The target was a DUF1874 domain-containing protein from Thermoproteaceae.

Target sequence: MTTYLSTAFSLQMLPEEDGEVTIKVRRVTAEEARELLSRGFVSVVGHELTAAIASSILGMNVAVNRAAIKLGRGDVLVVFQLLYGRLNQTRELTKQEVDEIINKGLYAFFMVTIKS

Starting minibinder sequence: NFAGVIPRIQGNKKGPGLLEQAYEEIRRITEKLLRENPDKKLAQEKIELAELVLFIIMVSYYKSNGIDKTAEEVEEIVDKFFKKIKEEN

The predicted pose of the binder on its target:
Amino acid sequence: MTTYLSTAFSLQMLPEEDGEVTIKVRRVTAEEARELLSRGFVSVVGHELTAAIASSILGMNVAVNRAAIKLGRGDVLVVFQLLYGRLNQTRELTKQEVDEIINKGLYAFFMVTIKS
Amino acid sequence: NFAGVIPRIQGNKKGPGLLEQAYEEIRRITEKLLRENPDKKLAQEKIELAELVLFIIMVSYYKSNGIDKTAEEVEEIVDKFFKKIKEEN
């Protein structure tokens, strides 16, 4: 059992097998995310600024690690998603945008598990 | 790895000394960057990241303690902090 923290879920994270895979996605609070991550986790957050924002919100060290992962059954993926109204990831966030994200809670955490 | 500074300083408590600890650690890292990169243009990218990290720490600290600061007020504090470091080095 390994717990991961990422900024996205990707189909490439799923087991490479034929047939149907069922996943469960549950939106969780920052406190629930802290609890899920508290026993240790592997960061796969790939961007320094995003890691810094996540670290601040969680009160935990979120390392930068540009690695691909495969989720096993029994693993837990926590996804940290910025809910800032732009989906454009080609530019850096400004200080004002970071302030808005933190002060207005413009983010979400999700727990992703493989059910079957 | 500036992200590691945030948990070391803020991980347990919202005490009065946490911002001071953040200032001290960010100062230490920035002074090291300036020493190791005599061409300040090469260090600028890393210093800009340190500015954003300190900004994040301060915004988070003020929000957690219910202190009302605008982004502009926090930015001004951060800018003055780094200006002093650059002048002293």

All structures and effects were computed by predicting and comparing complexes, and none was measured.

Round 1 introduced A3W/F55D/I56M into the starting design, the initial reference. Binder Ala3 had touched target Ala51, Phe55 target Lys95, Val98 and Asp99, and Ile56 target Ala52 and Val98. Predicted binding was severely impaired, and the reference stood. The variant could not be placed reliably. Charge repulsion near target Asp99 or crowding by tryptophan could have contributed.

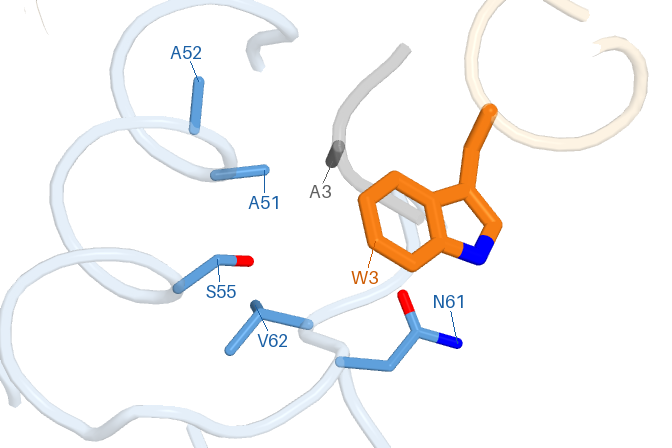
A3W overlaid on the earlier pose, with the old side chain gray, the new one orange, and target Ala51, Ala52, Ser55 and Asn61 blue. Each close-up shows one of several predicted models, with close polar atoms joined by dashes; the text follows the consensus of the predictions, so the two can differ.

Round 2 tested L49M/A71S, at binder positions facing target Glu48 and Asp99, respectively. The prediction: essentially no change in binding, and no new reference. Binder Met49 retained its partner, while Ser71 touched target Gln96 and hydrogen-bonded to Asp99. Losses elsewhere, including the hydrogen bond from binder Ser60 to target Ser56, may have offset these additions.

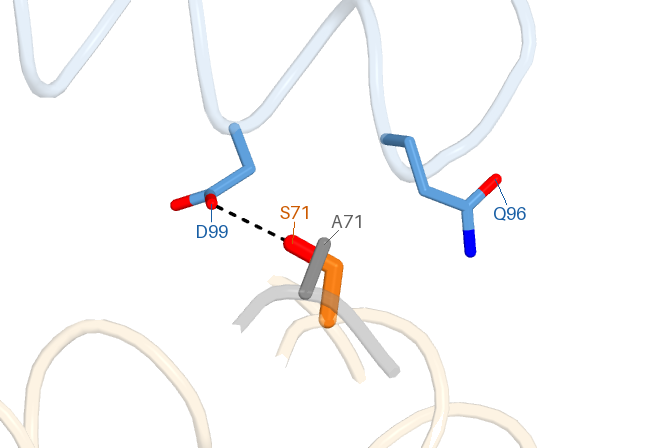
A71S beside target Gln96 and Asp99.

Round 3 combined P7K/A71Y/E75Q. Binder Pro7 had rested against target Met60 and Asn61, and Ala71 against target Asp99, while Glu75 formed a salt bridge with target Lys95. In terms of modelled binding, this was a large step backward, and it was discarded. No dependable pose emerged, although removing the charge pair was one plausible cost.

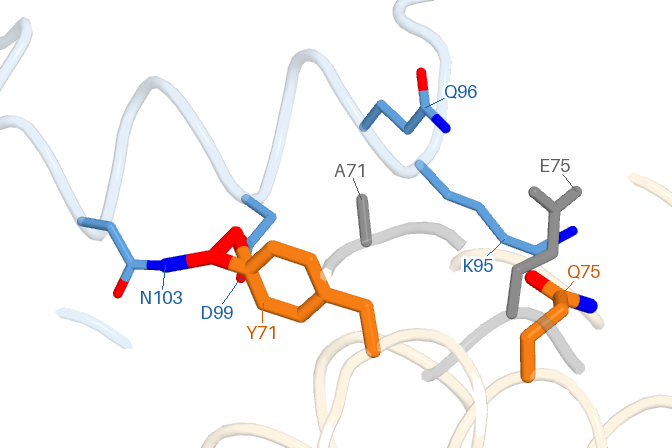
A71Y/E75Q with target Lys95, Gln96, Asp99 and Asn103.

Round 4 made G4Q/P7Y/A71N. Binder Gly4 had grazed target Asn61, next to the Pro7 contact, and Ala71 had met target Asp99. The change seemed to hurt predicted binding and was dropped. The binder's placement was uncertain, so contacts offered no explanation, though all three mutations added bulk near the target.

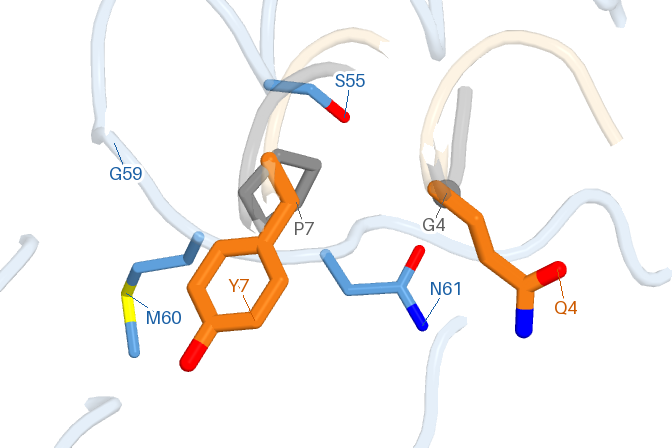
G4Q/P7Y with target Ser55, Gly59, Met60 and Asn61.

Round 5 examined I6V/P7M/S60N. Binder Ile6 had contacted target Ala52, Ser55 and Ser56, Pro7 the target's Met60 loop, and Ser60 target Ser56. When introduced, these mutations had little effect on computed binding and were not kept. Binder Val6 still reached both serines, Met7 met the same loop, and Asn60 preserved the hydrogen bond, suggesting that each roughly filled its predecessor's role.

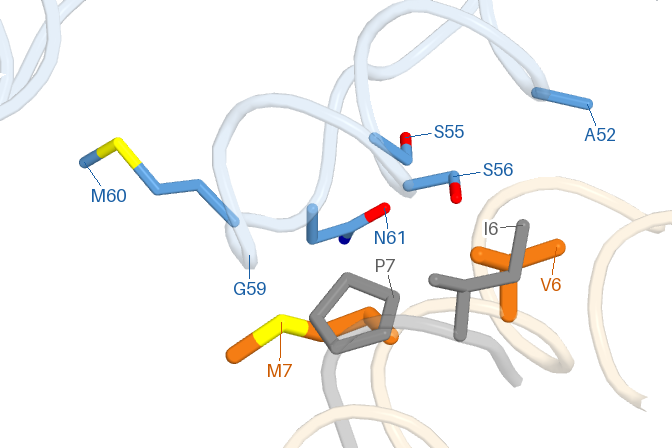
I6V/P7M with target Ala52, Ser55, Ser56, Met60 and Asn61.

Round 6 introduced V53A/V59A/A71H. Binder Val53 had lacked a steady partner, Val59 had touched target Asp99 and Ile102, and Ala71 shared that aspartate. Binding-wise, the variant was predicted to be impaired, and it was set aside without a reliable pose. Shortening two valines may have cost packing in the fold or interface, but histidine could also have been responsible.

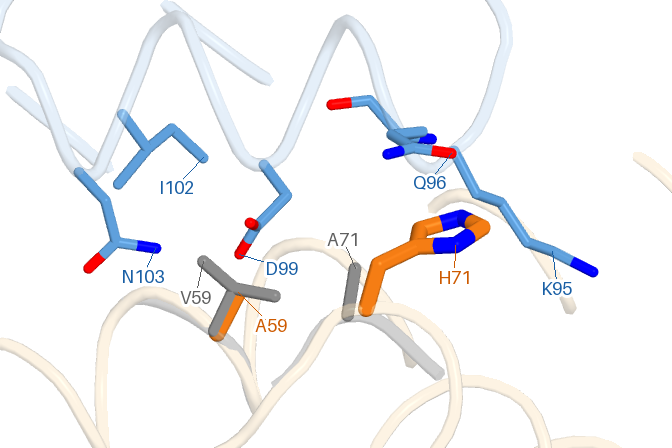
V59A/A71H overlaid on the earlier pose, near target Gln96, Asp99 and Ile102.

Round 7 tested I6L/P7F, where the binder's first helix met target Ala52, Ser55, Ser56, Met60 and Asn61. The computed result: a worse binder, leaving the reference unchanged. No trustworthy pose was obtained. Possibly leucine's different branching or the rigid aromatic ring fitted this surface poorly.

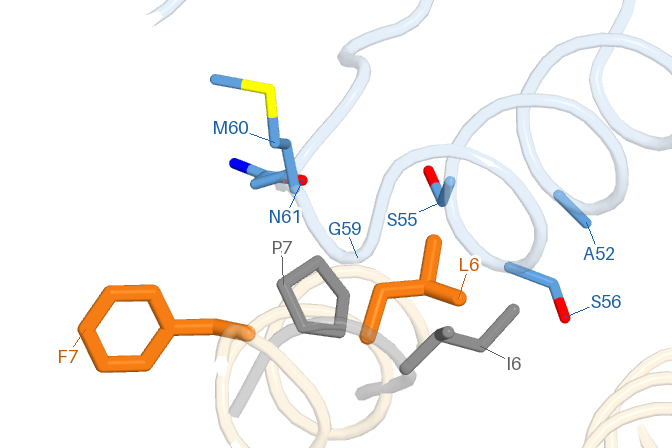
I6L/P7F with target Ala52, Ser55, Ser56, Met60 and Asn61.

Round 8 paired P7G/V59T. Binder Pro7 had lain on target Met60 and Asn61, and Val59 on target Asp99 and Ile102. In terms of predicted binding, this was an improvement, and it became the reference. Binder Gly7 only brushed the loop, while Thr59 retained target Ile102. Binder Phe2 gained a backbone hydrogen bond to target Glu48, and Gln10 reached target Gly59. Removing proline may have let the first helix settle, although neither mutation was tested alone.

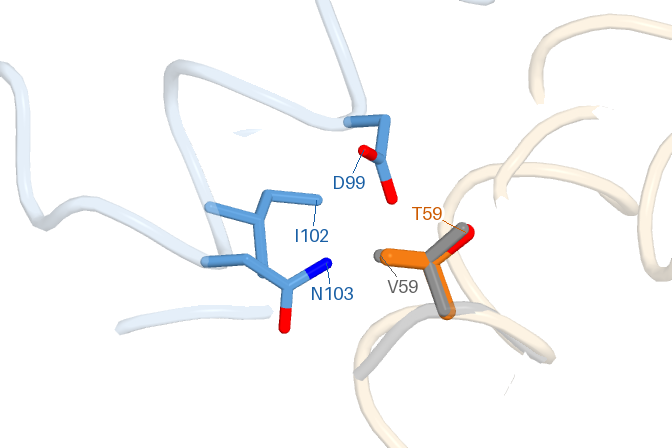
V59T with target Asp99, Ile102 and Asn103.

Round 9 made G11P/I77E/E87A, at binder loop and fourth-helix positions without persistent target contacts. The change seemed to do almost nothing to modelled binding and was not retained. The new residues likewise stayed off the target, which probably limited their influence.

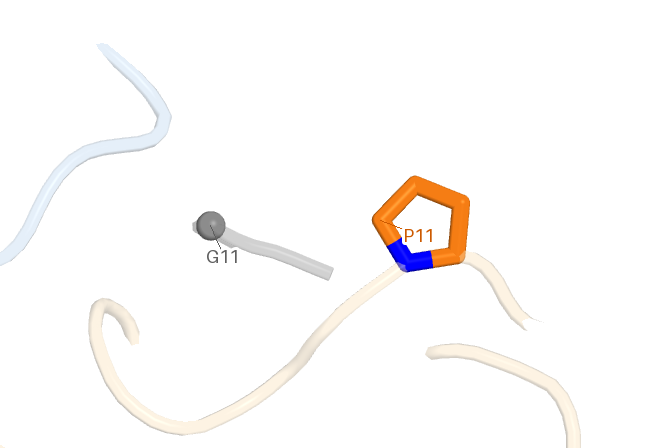
G11P, with the old binder overlaid on the new pose and no target residue close enough to draw.

Round 10 introduced I6V/Q10A/D68K. Binder Ile6 had touched target Ala52, Ser55 and Ser56, Gln10 had touched target Gly59, and Asp68 had no regular partner. Together, the mutations improved predicted binding and were carried forward. Binder Val6 kept the same partners, Ala10 met target Ser56, and Lys68 remained unengaged. Smaller side chains may have seated the helix better, even though binder Lys13 now lay near the similarly charged target Arg34.

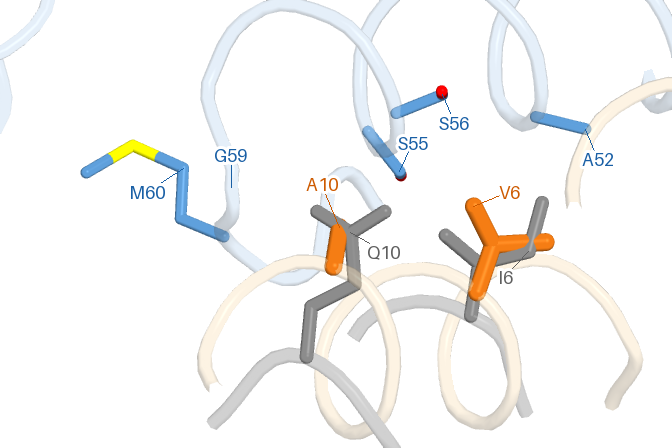
I6V/Q10A with target Ala52, Ser55, Ser56, Gly59 and Met60.

Round 11 tested K13F/I56L/E76A. Binder Lys13 had neighbored target Arg34, Ile56 had touched target Ala52 and Ile53, and Glu76 had made no lasting contact. Computed binding was improved, giving a new reference. Binder Phe13 rested on target Ser56, Leu56 added target Ser56, Val98 and Ile102, and Ala76 stayed clear. Relief of charge repulsion and fuller nonpolar packing across two target helices were both plausible causes.

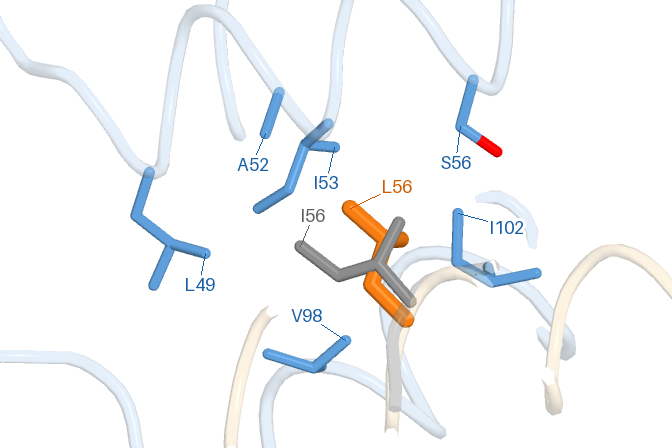
I56L among target Leu49, Ala52, Ile53, Ser56, Val98 and Ile102.

Round 12 made the single mutation S60V, replacing the binder serine that hydrogen-bonded to target Ser56. The prediction: a better binder, adopted as the reference. Val60 packed against target Ser56 and Ile102, and binder Ala3 gained a backbone hydrogen bond to target Glu48. At this site, nonpolar packing was apparently worth more than the serine's hydrogen bond.

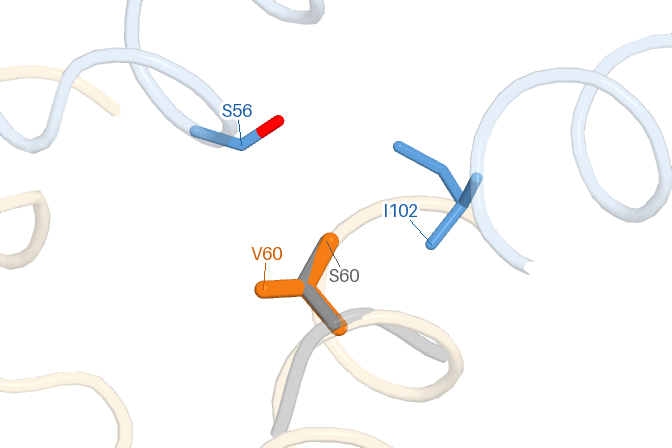
S60V with target Ser56 and Ile102.

Round 13 examined T59S, at a binder threonine resting on target Ile102. In terms of expected binding, it was a large step backward and was rejected. Ser59 held no steady contact, and binder Val60 lost target Ser56. Because serine keeps the hydroxyl but lacks the methyl group, packing by that methyl probably mattered. The original valine had offered a similar branch.

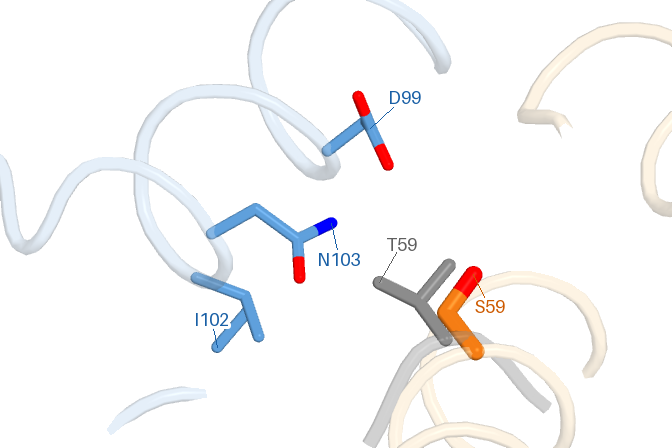
T59S with target Asp99, Ile102 and Asn103.

Round 14 combined Y23R/N37I/V74I, at binder positions with no consistent target contact. The change seemed to hurt modelled binding and was dropped. None of the replacements engaged the target, but binder Ala3 lost its hydrogen bond to target Glu48, and Ala10 and Val60 lost some packing. An indirect shift in the binder's helices was a possible cause.

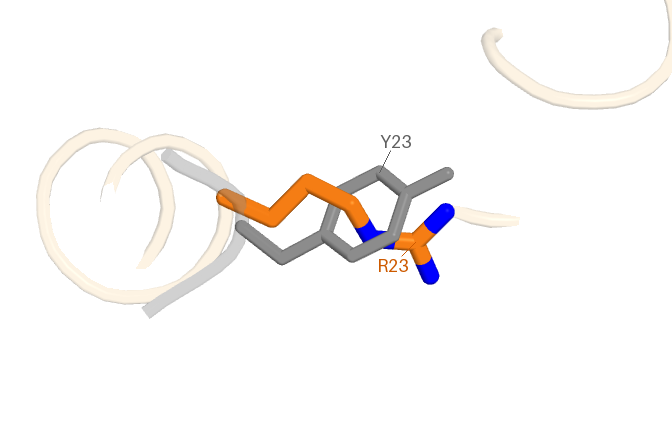
Y23R, with no target residue near enough to show.

Round 15 introduced L56T/V60S/K63S. Binder Leu56 had spanned target Ala52, Ile53, Val98 and Ile102, Val60 target Ser56 and Ile102, and Lys63 target Ile102 and Asn103. In this binder, the mutations impaired predicted binding, so the reference stood. Thr56 kept only target Ile53 and Val98, Ser60 made glancing contact, and Ser63 hydrogen-bonded to target Asn103. That bond apparently could not repay the packing lost around target Ile102.

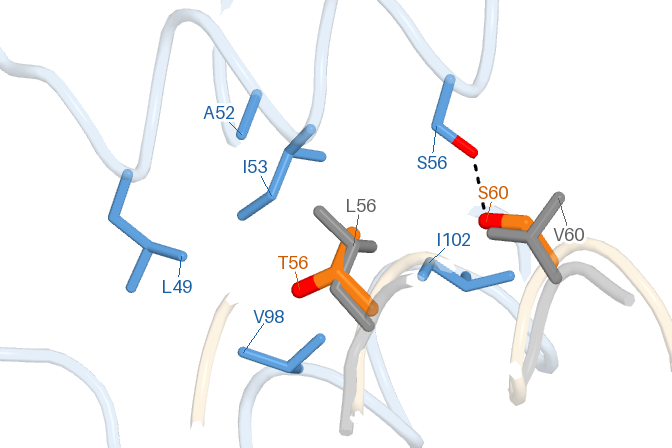
L56T/V60S with target Ala52, Ile53, Ser56, Val98 and Ile102.

Round 16 tested G11P/G15S/Q21V. Binder Gly11 had skimmed target Gly59, while Gly15 and Gln21 had no stable partners. Binding-wise, the variant was predicted to be improved, and it became the reference. The new residues added no contacts to explain the gain. Replacing two glycines may have stiffened the binder's loop, although the combination containing G11P in round 9 had been neutral.

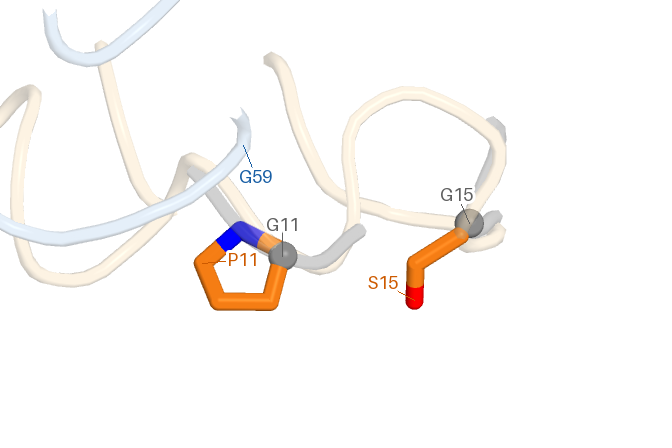
G11P/G15S with target Gly59.

Round 17 made A71I, enlarging the binder residue that touched target Asp99. The computed outcome: no appreciable change in binding, so alanine stayed. Ile71 additionally reached target Gln96, but binder Glu51 lost its salt bridge to target Lys95, and the two effects may have cancelled.

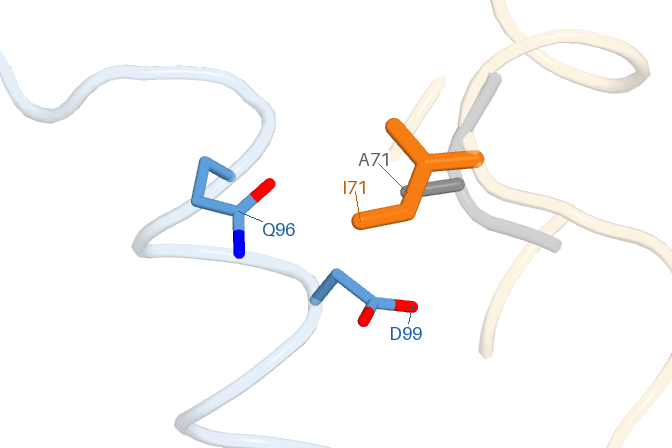
A71I beside target Gln96 and Asp99.

Round 18 examined F55E, where the binder's aromatic ring had covered target Lys95, Val98 and Asp99. In terms of predicted binding, this fell far below the reference and was discarded. Glu55 still touched target Lys95 but lost Val98 and brought its negative charge close to Asp99. Repulsion and lost nonpolar packing probably outweighed a new hydrogen bond from binder Thr59 to that aspartate, consistent with the F55D-containing variant of round 1.

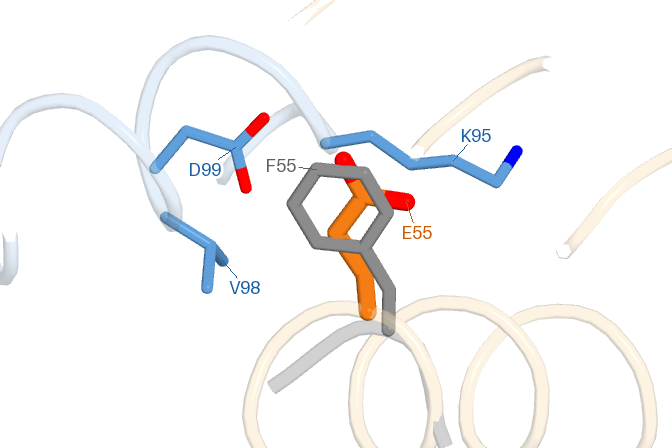
F55E with target Lys95, Val98 and Asp99.

Round 19 paired V6I/E75Y. Binder Val6 had touched target Ala52, and Glu75 had formed a salt bridge with target Lys95. The change seemed to hurt computed binding greatly and was not kept. Ile6 added target Ser55 and Ser56, while Tyr75 touched the lysine without pairing its charge. The binder's N-terminus also lost contacts with target Glu48. The missing salt bridge, a displaced first helix, or both could have been responsible.

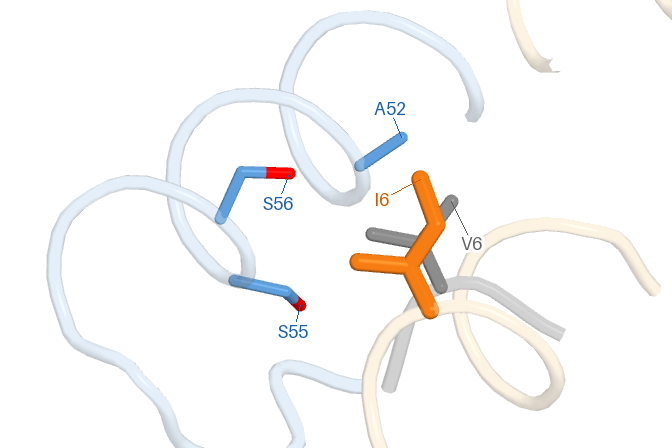
V6I with target Ala52, Ser55 and Ser56.

The best design was the round 16 reference, carrying I6V/P7G/Q10A/G11P/K13F/G15S/Q21V/I56L/V59T/S60V/D68K/E76A. Its interface was modelled with confidence, and it was predicted to bind far better than the start.

Final sequence: NFAGVVGRIAPNFKSPGLLEVAYEEIRRITEKLLRENPDKKLAQEKIELAELVLFLIMTVYYKSNGIKKTAEEVEAIVDKFFKKIKEEN

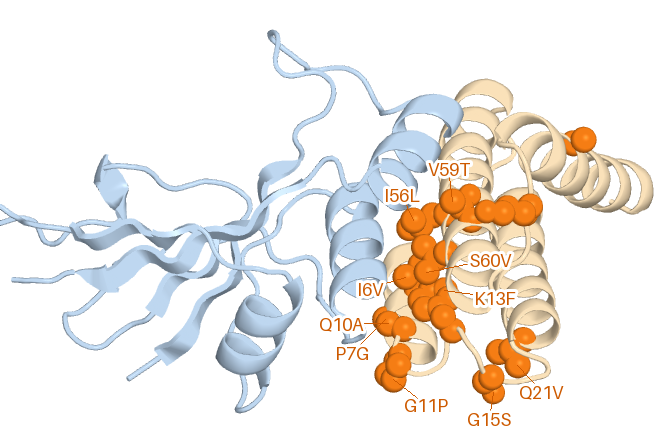
The final complex, with the target pale blue, the binder pale orange, and side chains that differ from the start as orange spheres.

Overall, the predictions favored a largely nonpolar face on the binder's third helix, laid across two target helices. This meant leucine at 52 against target Leu49, an aromatic ring at 55 over target Lys95 and Val98, and leucine at 56 bridging target Ile53 and Ile102. Small branched residues at 59 and 60, with the long chain of binder Lys63, completed the packing around target Ile102. Single mutations supported binder Phe55, Thr59 and Val60 most directly.

Around that core, the favored designs had compact residues at binder positions 6, 7 and 10, phenylalanine at 13, N-terminal backbone hydrogen bonds to target Glu48, and glutamates at 51 and 75 paired with target Lys95. The predictions argued against an acidic residue at binder position 55 and serine at 59 or 60. Less certainly, because those mutations came in groups, they also disfavored aromatic residues at 7 and loss of the negative charge at 75.